Biochemist: The target is a Streptomyces ParB N-terminal domain-containing protein, possibly just one domain of it, and the site is a mostly helical surface. The binder is a nanobody, numbered sequentially along its chain.

Target: MTGMPYQGRLSTGLFNDRQIRAKEFNRWDQCHSAFTRGKRREIVDGYKAEITKRGGPKQPIWLDVDDATGHVYIGDGHHRAVALMELGVTEFAFHWRSCAKGGWFTMPPLERETFPFHLLSL

Starting nanobody: QVQLQESGGGLVQAGGSLRLSCAVSGITFSSYSLYWYRQAPGKQRELVAIIYVNGSTIYADSAKGRFTISRDNTKNTVYLQMDNLKPEDTAVYYCNAGNAVGQYWGQGTQVTVSS

The predicted pose of the binder on its target:
């Protein structure tokens, strides 16, 4: 099987409202606030333990690229992103996919299509 | 041996202030993010505040405007200044140090706010 998704690495410094945006929340500060307690906090703390033990998360973060705007969002991995930021980890592994505006998405191609890094330039 | 030792807890009346300290040894303190968590009886542990290596901070909504986290890398110590304390702030407070390769917890200090 040669259809594995592209896997890249990016700086965790890109997790901000101008570059890699939180999809579940309007802003990263809302995401951080929501993750201070309850089950979300338990999940973040679980990922912090996993990252420290393994040297990184088990699963790469999924980035969604909105085809209409070129905006990049966390598609899957908000709790992992918060855990990485809290631990001061500088880089993260990711997969990506193109998505239509409003949360629709396409399946990743079977070929290893590289990420459009220019979308993260300010 | 890594050690995190909290101090400064105690009994205080509502509206009062306390300053918690956490002295850290056995790690390169300046390379760690520092945290204060708290856990009230019968409740899940919650994050109170973070101070990152670069000095930036995050506060839980319950702490914002009343609590201030700070760090002194020359004394290997993280602080939590708690002002305008309320009975709802009653909990065991834990410090935590974390980075990509290590996480360490203190044993906790009791804060009790009476009305």
């Amino acid at each position: 099987m040669t259809g594995m998704p592209y896997q890249g690495r990016l700086s965790t410094g890109l997790f901000n409202d101008r570059q890699i945006r939180a999809k579940e929340f309007n802003r990263w500060d809302q995401c951080h606030s929501a993750f201070t307690r309850g089950k979300r906090r338990e999940i973040v703390d679980g990922y912090k333990a996993e990252i420290t033990k393994r040297g990184g998360p088990k699963q790469p973060i999924w980035l969604d690229v909105d085809d209409a705007t070129g905006h990049v969002y966390i598609g899957d991995g908000h709790h992992r992103a918060v855990a990485l930021m809290e631990l001061g980890v500088t880089e993260f592994a990711f997969h990506w996919r193109s998505c239509a505006k409003g949360g629709w998405f396409t399946m990743p191609p079977l070929e290893r299509e590289t990420f459009p890094f220019h979308l993260l330039s300010l | 041996q890594v050690q995190l030792q909290e101090s400064g807890g105690g009994l205080v009346q509502a509206g009062g202030s306390l300053r918690l300290s956490c002295a850290v040894s056995g790690i390169t303190f300046s390379s760690y993010s520092l945290y204060w968590y708290r856990q009230a009886p019968g409740k899940q542990r919650e994050l109170v505040a973070i101070i990152y290596v670069n000095g930036s901070t995050i506060y839980a909504d319950s702490a914002k405007g009343r609590f201030t986290i700070s760090r002194d890398n020359t004394k290997n110590t993280v602080y939590l200044q708690m002002d305008n304390l309320k009975p709802e702030d009653t909990a065991v407070y834990y410090c935590n140090a974390g980075n990509a390769v290590g996480q360490y917890w203190g044993q906790g200090t009791q804060v009790t706010v009476s009305s």

How do they meet?

Structural biologist: The target presents charged side chains, including Arg41, Asp45, Lys48 and Glu86, alongside Thr36 and Leu87. The nanobody meets them with its framework and all three CDRs. Every structure and binding verdict here is computed rather than measured.

Biochemist: Each design is compared with the incumbent, the best so far. What does G98A in CDR3 do?

Structural biologist: It is predicted to bind much more tightly and becomes the incumbent. Glycine only grazes target Leu87, and alanine grazes Lys48 too. Binder Asn96 and Gln103 gain hydrogen bonds to that lysine, while binder Tyr35 switches from the backbone of target Glu86 to its side chain. The methyl may steady the loop.

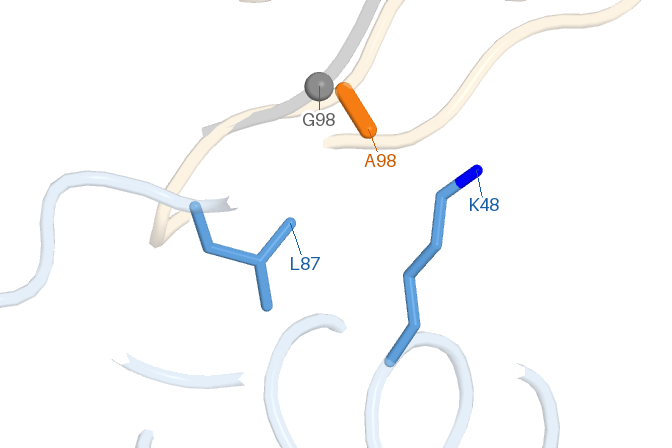
G98A near target Lys48 and Leu87, with the old side chain gray, the new one orange and target residues blue. The close-ups each come from a single predicted structure, whose polar contacts are dashed; only those that persist from model to model count as bonds in the text.

Biochemist: And Y52L in CDR2?

Structural biologist: Predicted binding is tighter, so we keep it. Both side chains rest against target Glu86, so the contacts don't explain the gain.

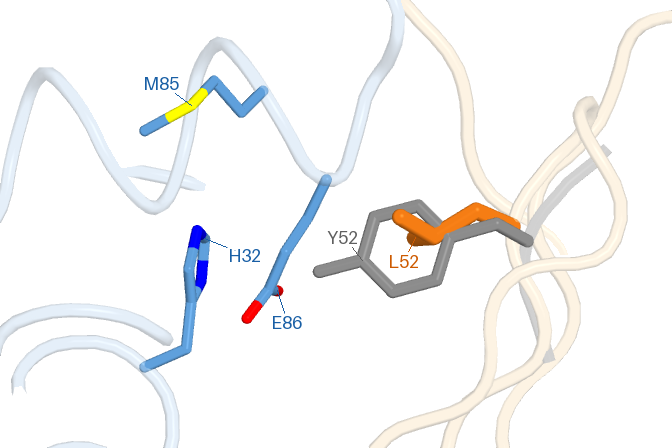
Y52L with target His32, Met85 and Glu86.

Biochemist: What about nearby I50H?

Structural biologist: That design is predicted to bind far more weakly. Isoleucine lies against target Glu86, but with histidine the complex has no reliable placement. A polar ring may fit poorly where an aliphatic chain sits.

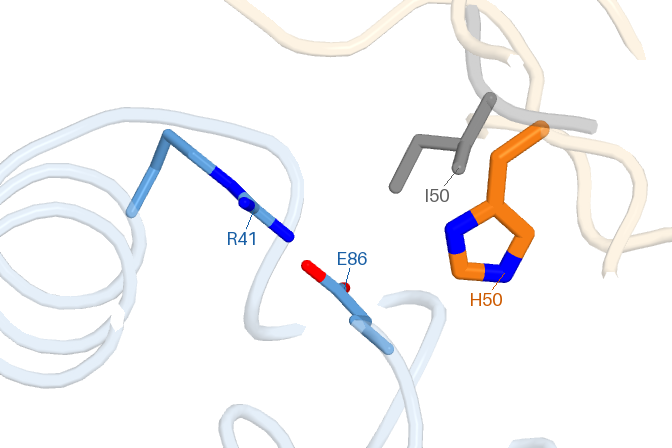
I50H with target Arg41 and Glu86.

Biochemist: Suppose we combine S33T in CDR1 with Q103L in CDR3.

Structural biologist: The pair is predicted to bind more tightly, and both are carried forward. Threonine keeps serine's hydrogen bond to the backbone of target Glu86. Leucine gives up glutamine's bond to target Lys48 and settles against Ala49 and Thr52, whose methyl groups plausibly suit it. Neither mutation can be credited alone.

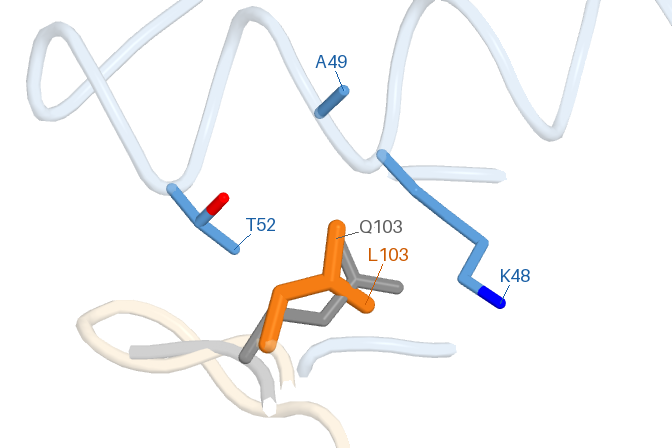
Q103L with target Lys48, Ala49 and Thr52.

Biochemist: How does I50L fare?

Structural biologist: Predicted binding is essentially unchanged, so isoleucine stays. It now only brushes target Arg41 and Glu86. Leucine leans more fully on Glu86, but binder Lys64 loses its hydrogen bond to target Ser33. Either aliphatic shape seems acceptable.

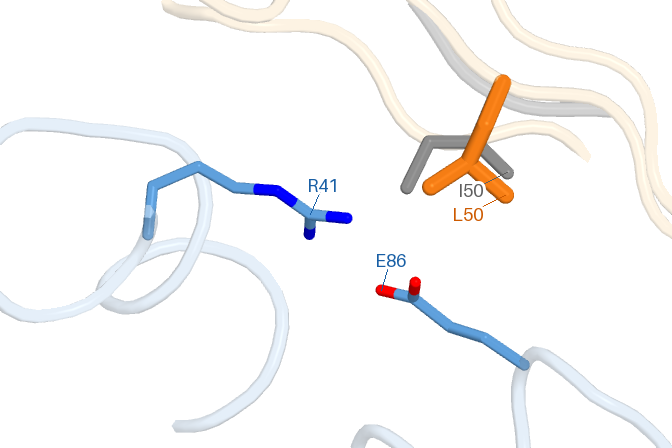
I50L with target Arg41 and Glu86.

Biochemist: Take Y35E in CDR1 together with L103M.

Structural biologist: They are predicted to bind much more weakly, with no trustworthy pose. In the incumbent, Tyr35 lies against target Lys48 and Glu86 and hydrogen-bonds to the latter. Glutamate removes the ring and could repel Glu86. Methionine also replaces the leucine against target Ala49 and Thr52, so blame is uncertain.

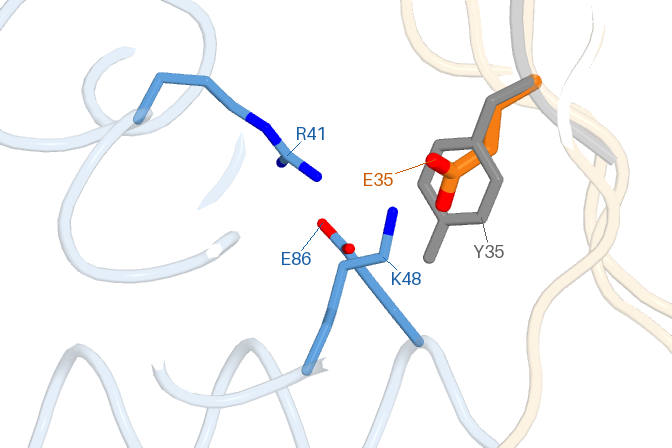
Y35E laid onto the incumbent's pose, with target Arg41, Lys48 and Glu86.

Biochemist: What happens with T33H?

Structural biologist: Expect far weaker binding. Histidine touches target Leu87 but loses threonine's bond to the Glu86 backbone. Binder Tyr35 comes away from target Lys48, and binder Asp61 loses its salt bridge to target Arg37, although binder Arg45 gains one with target Asp45. The larger side chain seems to shift the interface.

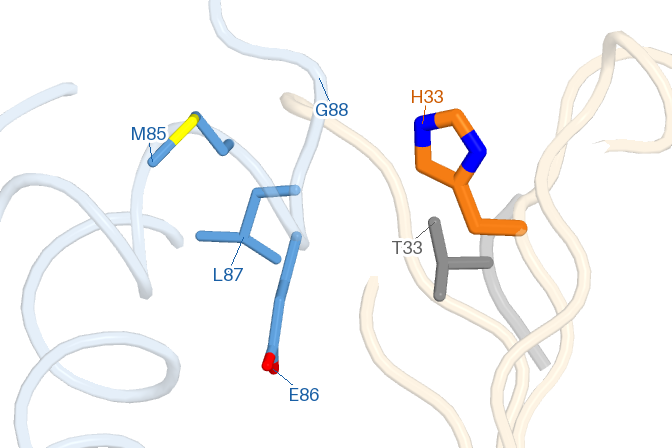
T33H with target Met85, Glu86, Leu87 and Gly88.

Biochemist: And A98E?

Structural biologist: It is predicted to bind much more weakly, and its docking is uncertain. Alanine sits lightly against target Lys48 and Leu87. Although lysine offers an opposite charge, there is probably too little room for glutamate.

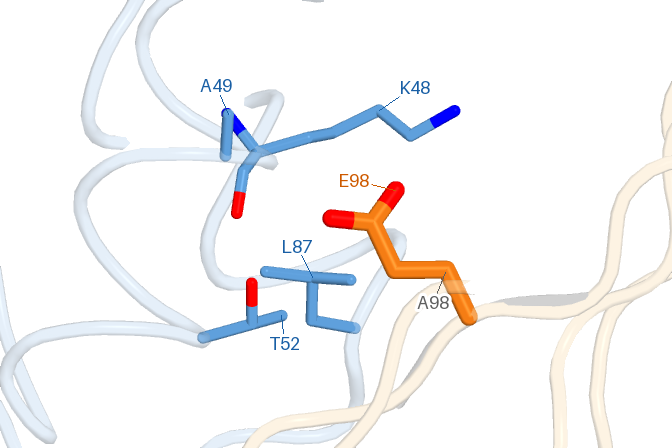
A98E laid onto the incumbent's pose, with target Lys48, Ala49, Thr52 and Leu87.

Biochemist: One residue along, N99L?

Structural biologist: Predicted binding is far weaker, with no dependable arrangement of the complex. Asparagine only skims target Thr52 and Leu87, so the contacts offer little explanation. It may help shape CDR3.

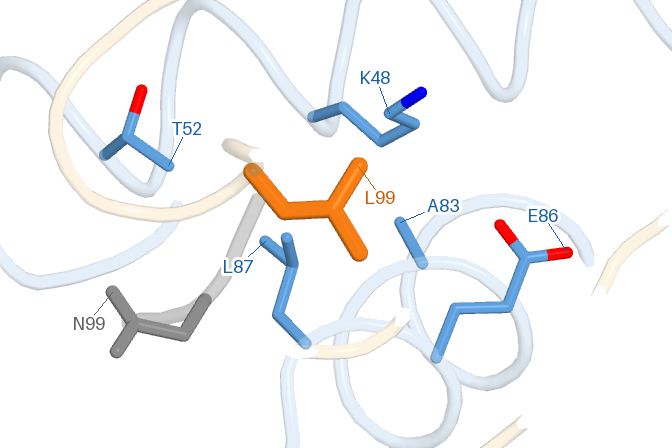
N99L laid onto the incumbent's pose, with target Lys48, Thr52, Glu86 and Leu87.

Biochemist: What does I58S do in CDR2?

Structural biologist: It is predicted to bind more weakly. Isoleucine rests on target His32, whereas serine makes no lasting contact, and binder Lys64 loses its bond to target Ser33. Contacts gained elsewhere apparently don't replace that nonpolar cover for the histidine ring.

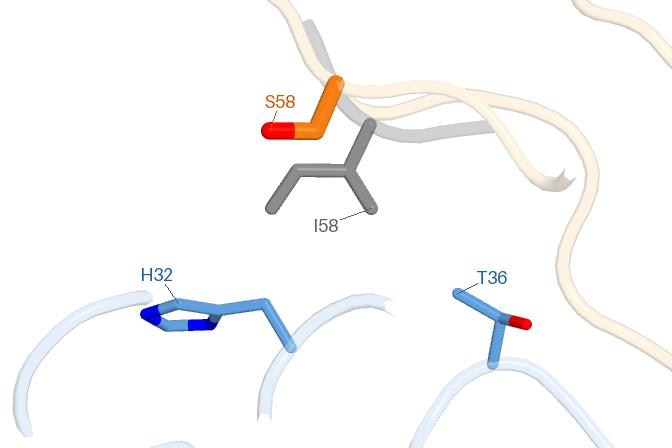
I58S with target His32 and Thr36.

Biochemist: How about T33R?

Structural biologist: With arginine, the nanobody is predicted to bind much more weakly and cannot be placed with confidence. One might expect attraction to target Glu86, but threonine bonds to that residue's backbone. As with histidine, a small hydroxyl-bearing side chain appears to fit better.

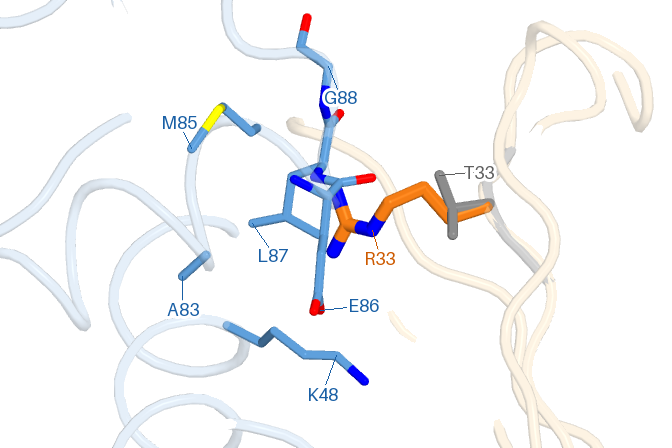
T33R laid onto the incumbent's pose, with target Lys48, Met85, Glu86 and Leu87.

Biochemist: And G102P in CDR3?

Structural biologist: Binding is predicted to be far weaker, and no convincing pose emerges. Glycine makes only glancing contact with target Thr52. Proline restricts the backbone and removes its amide hydrogen, which could distort the loop.

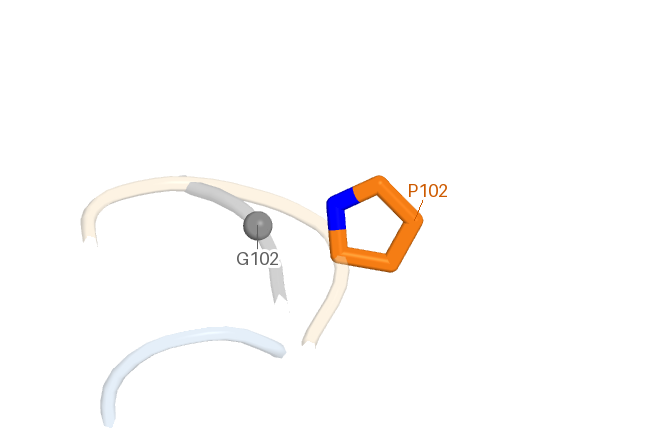
G102P laid onto the incumbent's pose, with no target residue close enough to draw.

Biochemist: What about two CDR2 mutations, L52M and Y59L?

Structural biologist: Together they are predicted to bind about as tightly as the incumbent, which stays. Methionine lies more fully against target Glu86 than leucine now does, while either residue at binder position 59 just brushes target Thr36. The extra contact brings no evident benefit.

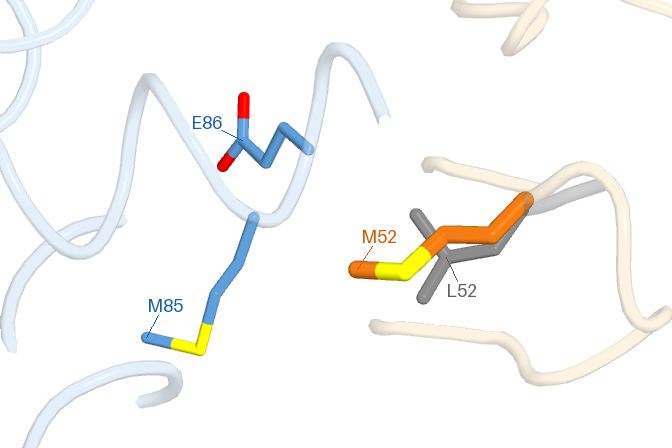
L52M with target Met85 and Glu86.

Biochemist: What comes of N99I?

Structural biologist: Much weaker predicted binding, with the pose in doubt. Asparagine's faint contacts with target Thr52 and Leu87 don't account for that. Since leucine fares similarly, the loop may need asparagine's polarity or backbone preferences.

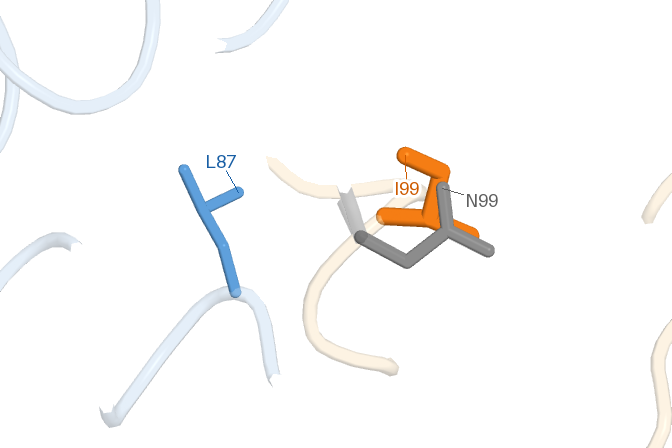
N99I with target Leu87.

Biochemist: And Y59L alone?

Structural biologist: Predicted binding hardly changes, and tyrosine stays. Both residues only skim target Thr36, so the ring seems dispensable. That suggests L52M is roughly neutral too.

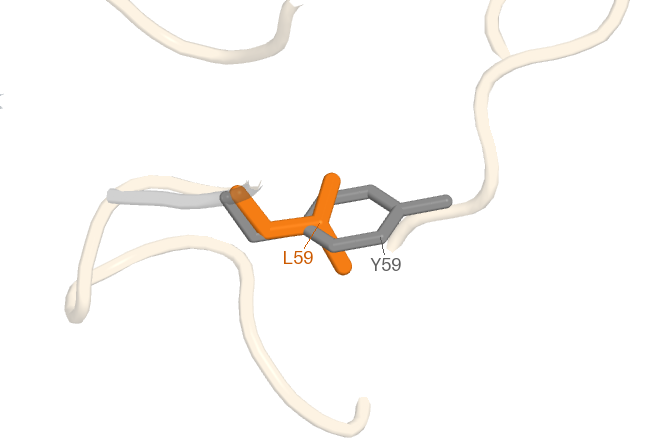
Y59L, with no target residue close enough to draw.

Biochemist: Consider Y35A with G102L.

Structural biologist: This design is predicted to bind far more weakly. Alanine loses tyrosine's hold on target Lys48 and Glu86, while leucine, like glycine, only grazes target Thr52. Binder Asn96 also loses its bond to target Lys48, and binder Asp61 its salt bridge. The missing ring is a plausible cause, but the mutations aren't separated.

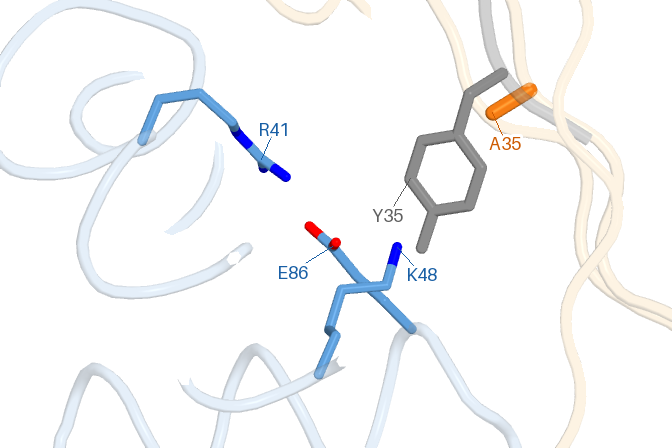
Y35A with target Arg41, Lys48 and Glu86.

Biochemist: What does Y35Q do by itself?

Structural biologist: It is predicted to bind more weakly. Glutamine hydrogen-bonds to target Lys48, but loses the ring's packing and the bond to target Glu86. The backbone bond between binder Ala100 and target Leu87 goes too, along with the Asn96 bond and Asp61 salt bridge on the binder. Tyrosine probably suits this spot because it both covers the carbon stems of charged side chains and offers a hydroxyl.

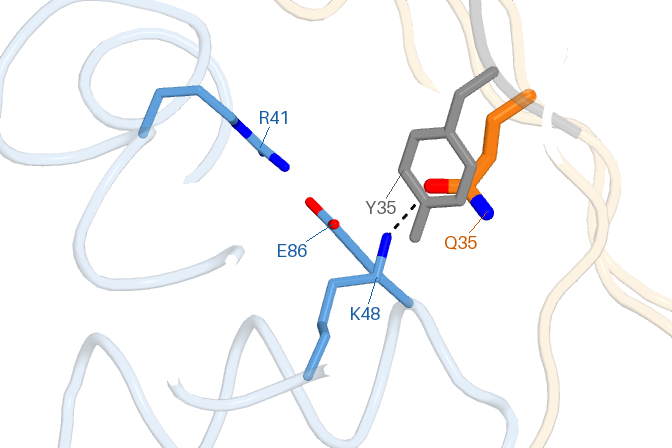
Y35Q with target Arg41, Lys48 and Glu86.

Biochemist: How do A100T and L103N fare together in CDR3?

Structural biologist: The prediction is much weaker binding, without a credible pose. Threonine might crowd the backbone pairing of binder Ala100 with target Leu87, and asparagine puts a polar group where leucine meets target Ala49 and Thr52. Either could be responsible.

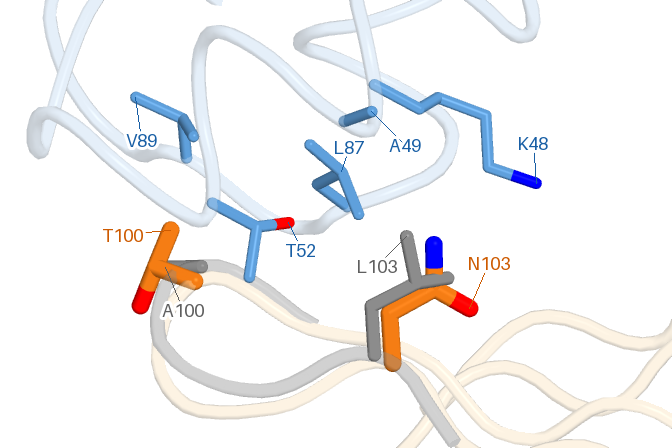
A100T and L103N with target Lys48, Ala49, Thr52, Leu87 and Val89.

Biochemist: And L103W?

Structural biologist: It is predicted to bind far more weakly. Tryptophan keeps contact with target Ala49 but trades Thr52 for Lys48. Binder Tyr35 gains a bond to that lysine, while binder Asn96 loses its own and binder Tyr37 loses one to target Arg41. The bulky ring seems to disturb the polar network.

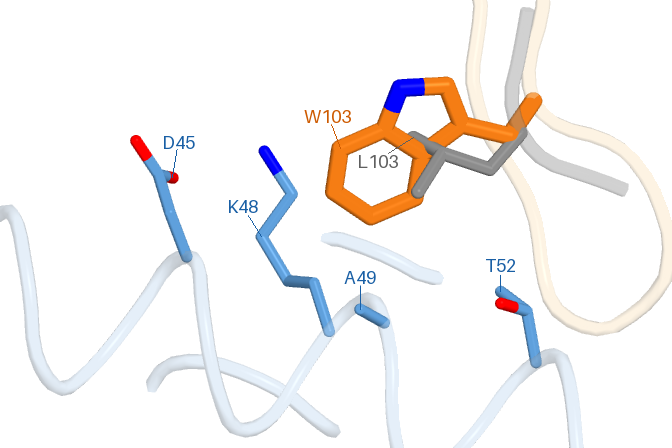
L103W with target Asp45, Lys48, Ala49 and Thr52.

Biochemist: Which design is best overall?

Structural biologist: The one carrying S33T, Y52L, G98A and Q103L. It is predicted to bind much more tightly than the start, with a confidently modelled interface.

Final nanobody: QVQLQESGGGLVQAGGSLRLSCAVSGITFSSYTLYWYRQAPGKQRELVAIILVNGSTIYADSAKGRFTISRDNTKNTVYLQMDNLKPEDTAVYYCNAANAVGLYWGQGTQVTVSS

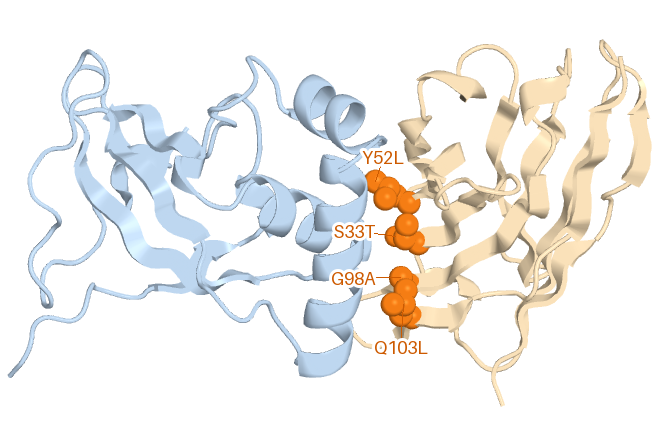
The final complex, with the target pale blue, the binder pale orange and side chains that differ from the start as orange spheres.

Biochemist: So what does this target want from a binder?

Structural biologist: The predictions favor tyrosines against its charged surface: binder Tyr35 between target Lys48 and Glu86, and binder Tyr37 bonding to target Arg41, Asp45 and Lys48. They favor a small hydroxyl-bearing residue at binder position 33, alanine at 98, isoleucine at 58 against target His32, and leucine at 103 against target Ala49 and Thr52. Aliphatic chains suit binder positions 50 and 52, while 59 seems tolerant.

The modelled interface also uses binder Leu47 against target Thr36 and Arg41, polar bonds from binder Asp61, Lys64 and Asn96, and the backbone of binder Ala100. Of these, only Ala100 is mutated, and never alone, so their individual importance is unknown.

On the binder, the predictions argue against large side chains at 33, losing the tyrosine at 35, histidine at 50, serine at 58, glutamate at 98, branched hydrophobics at 99, proline at 102 and tryptophan at 103.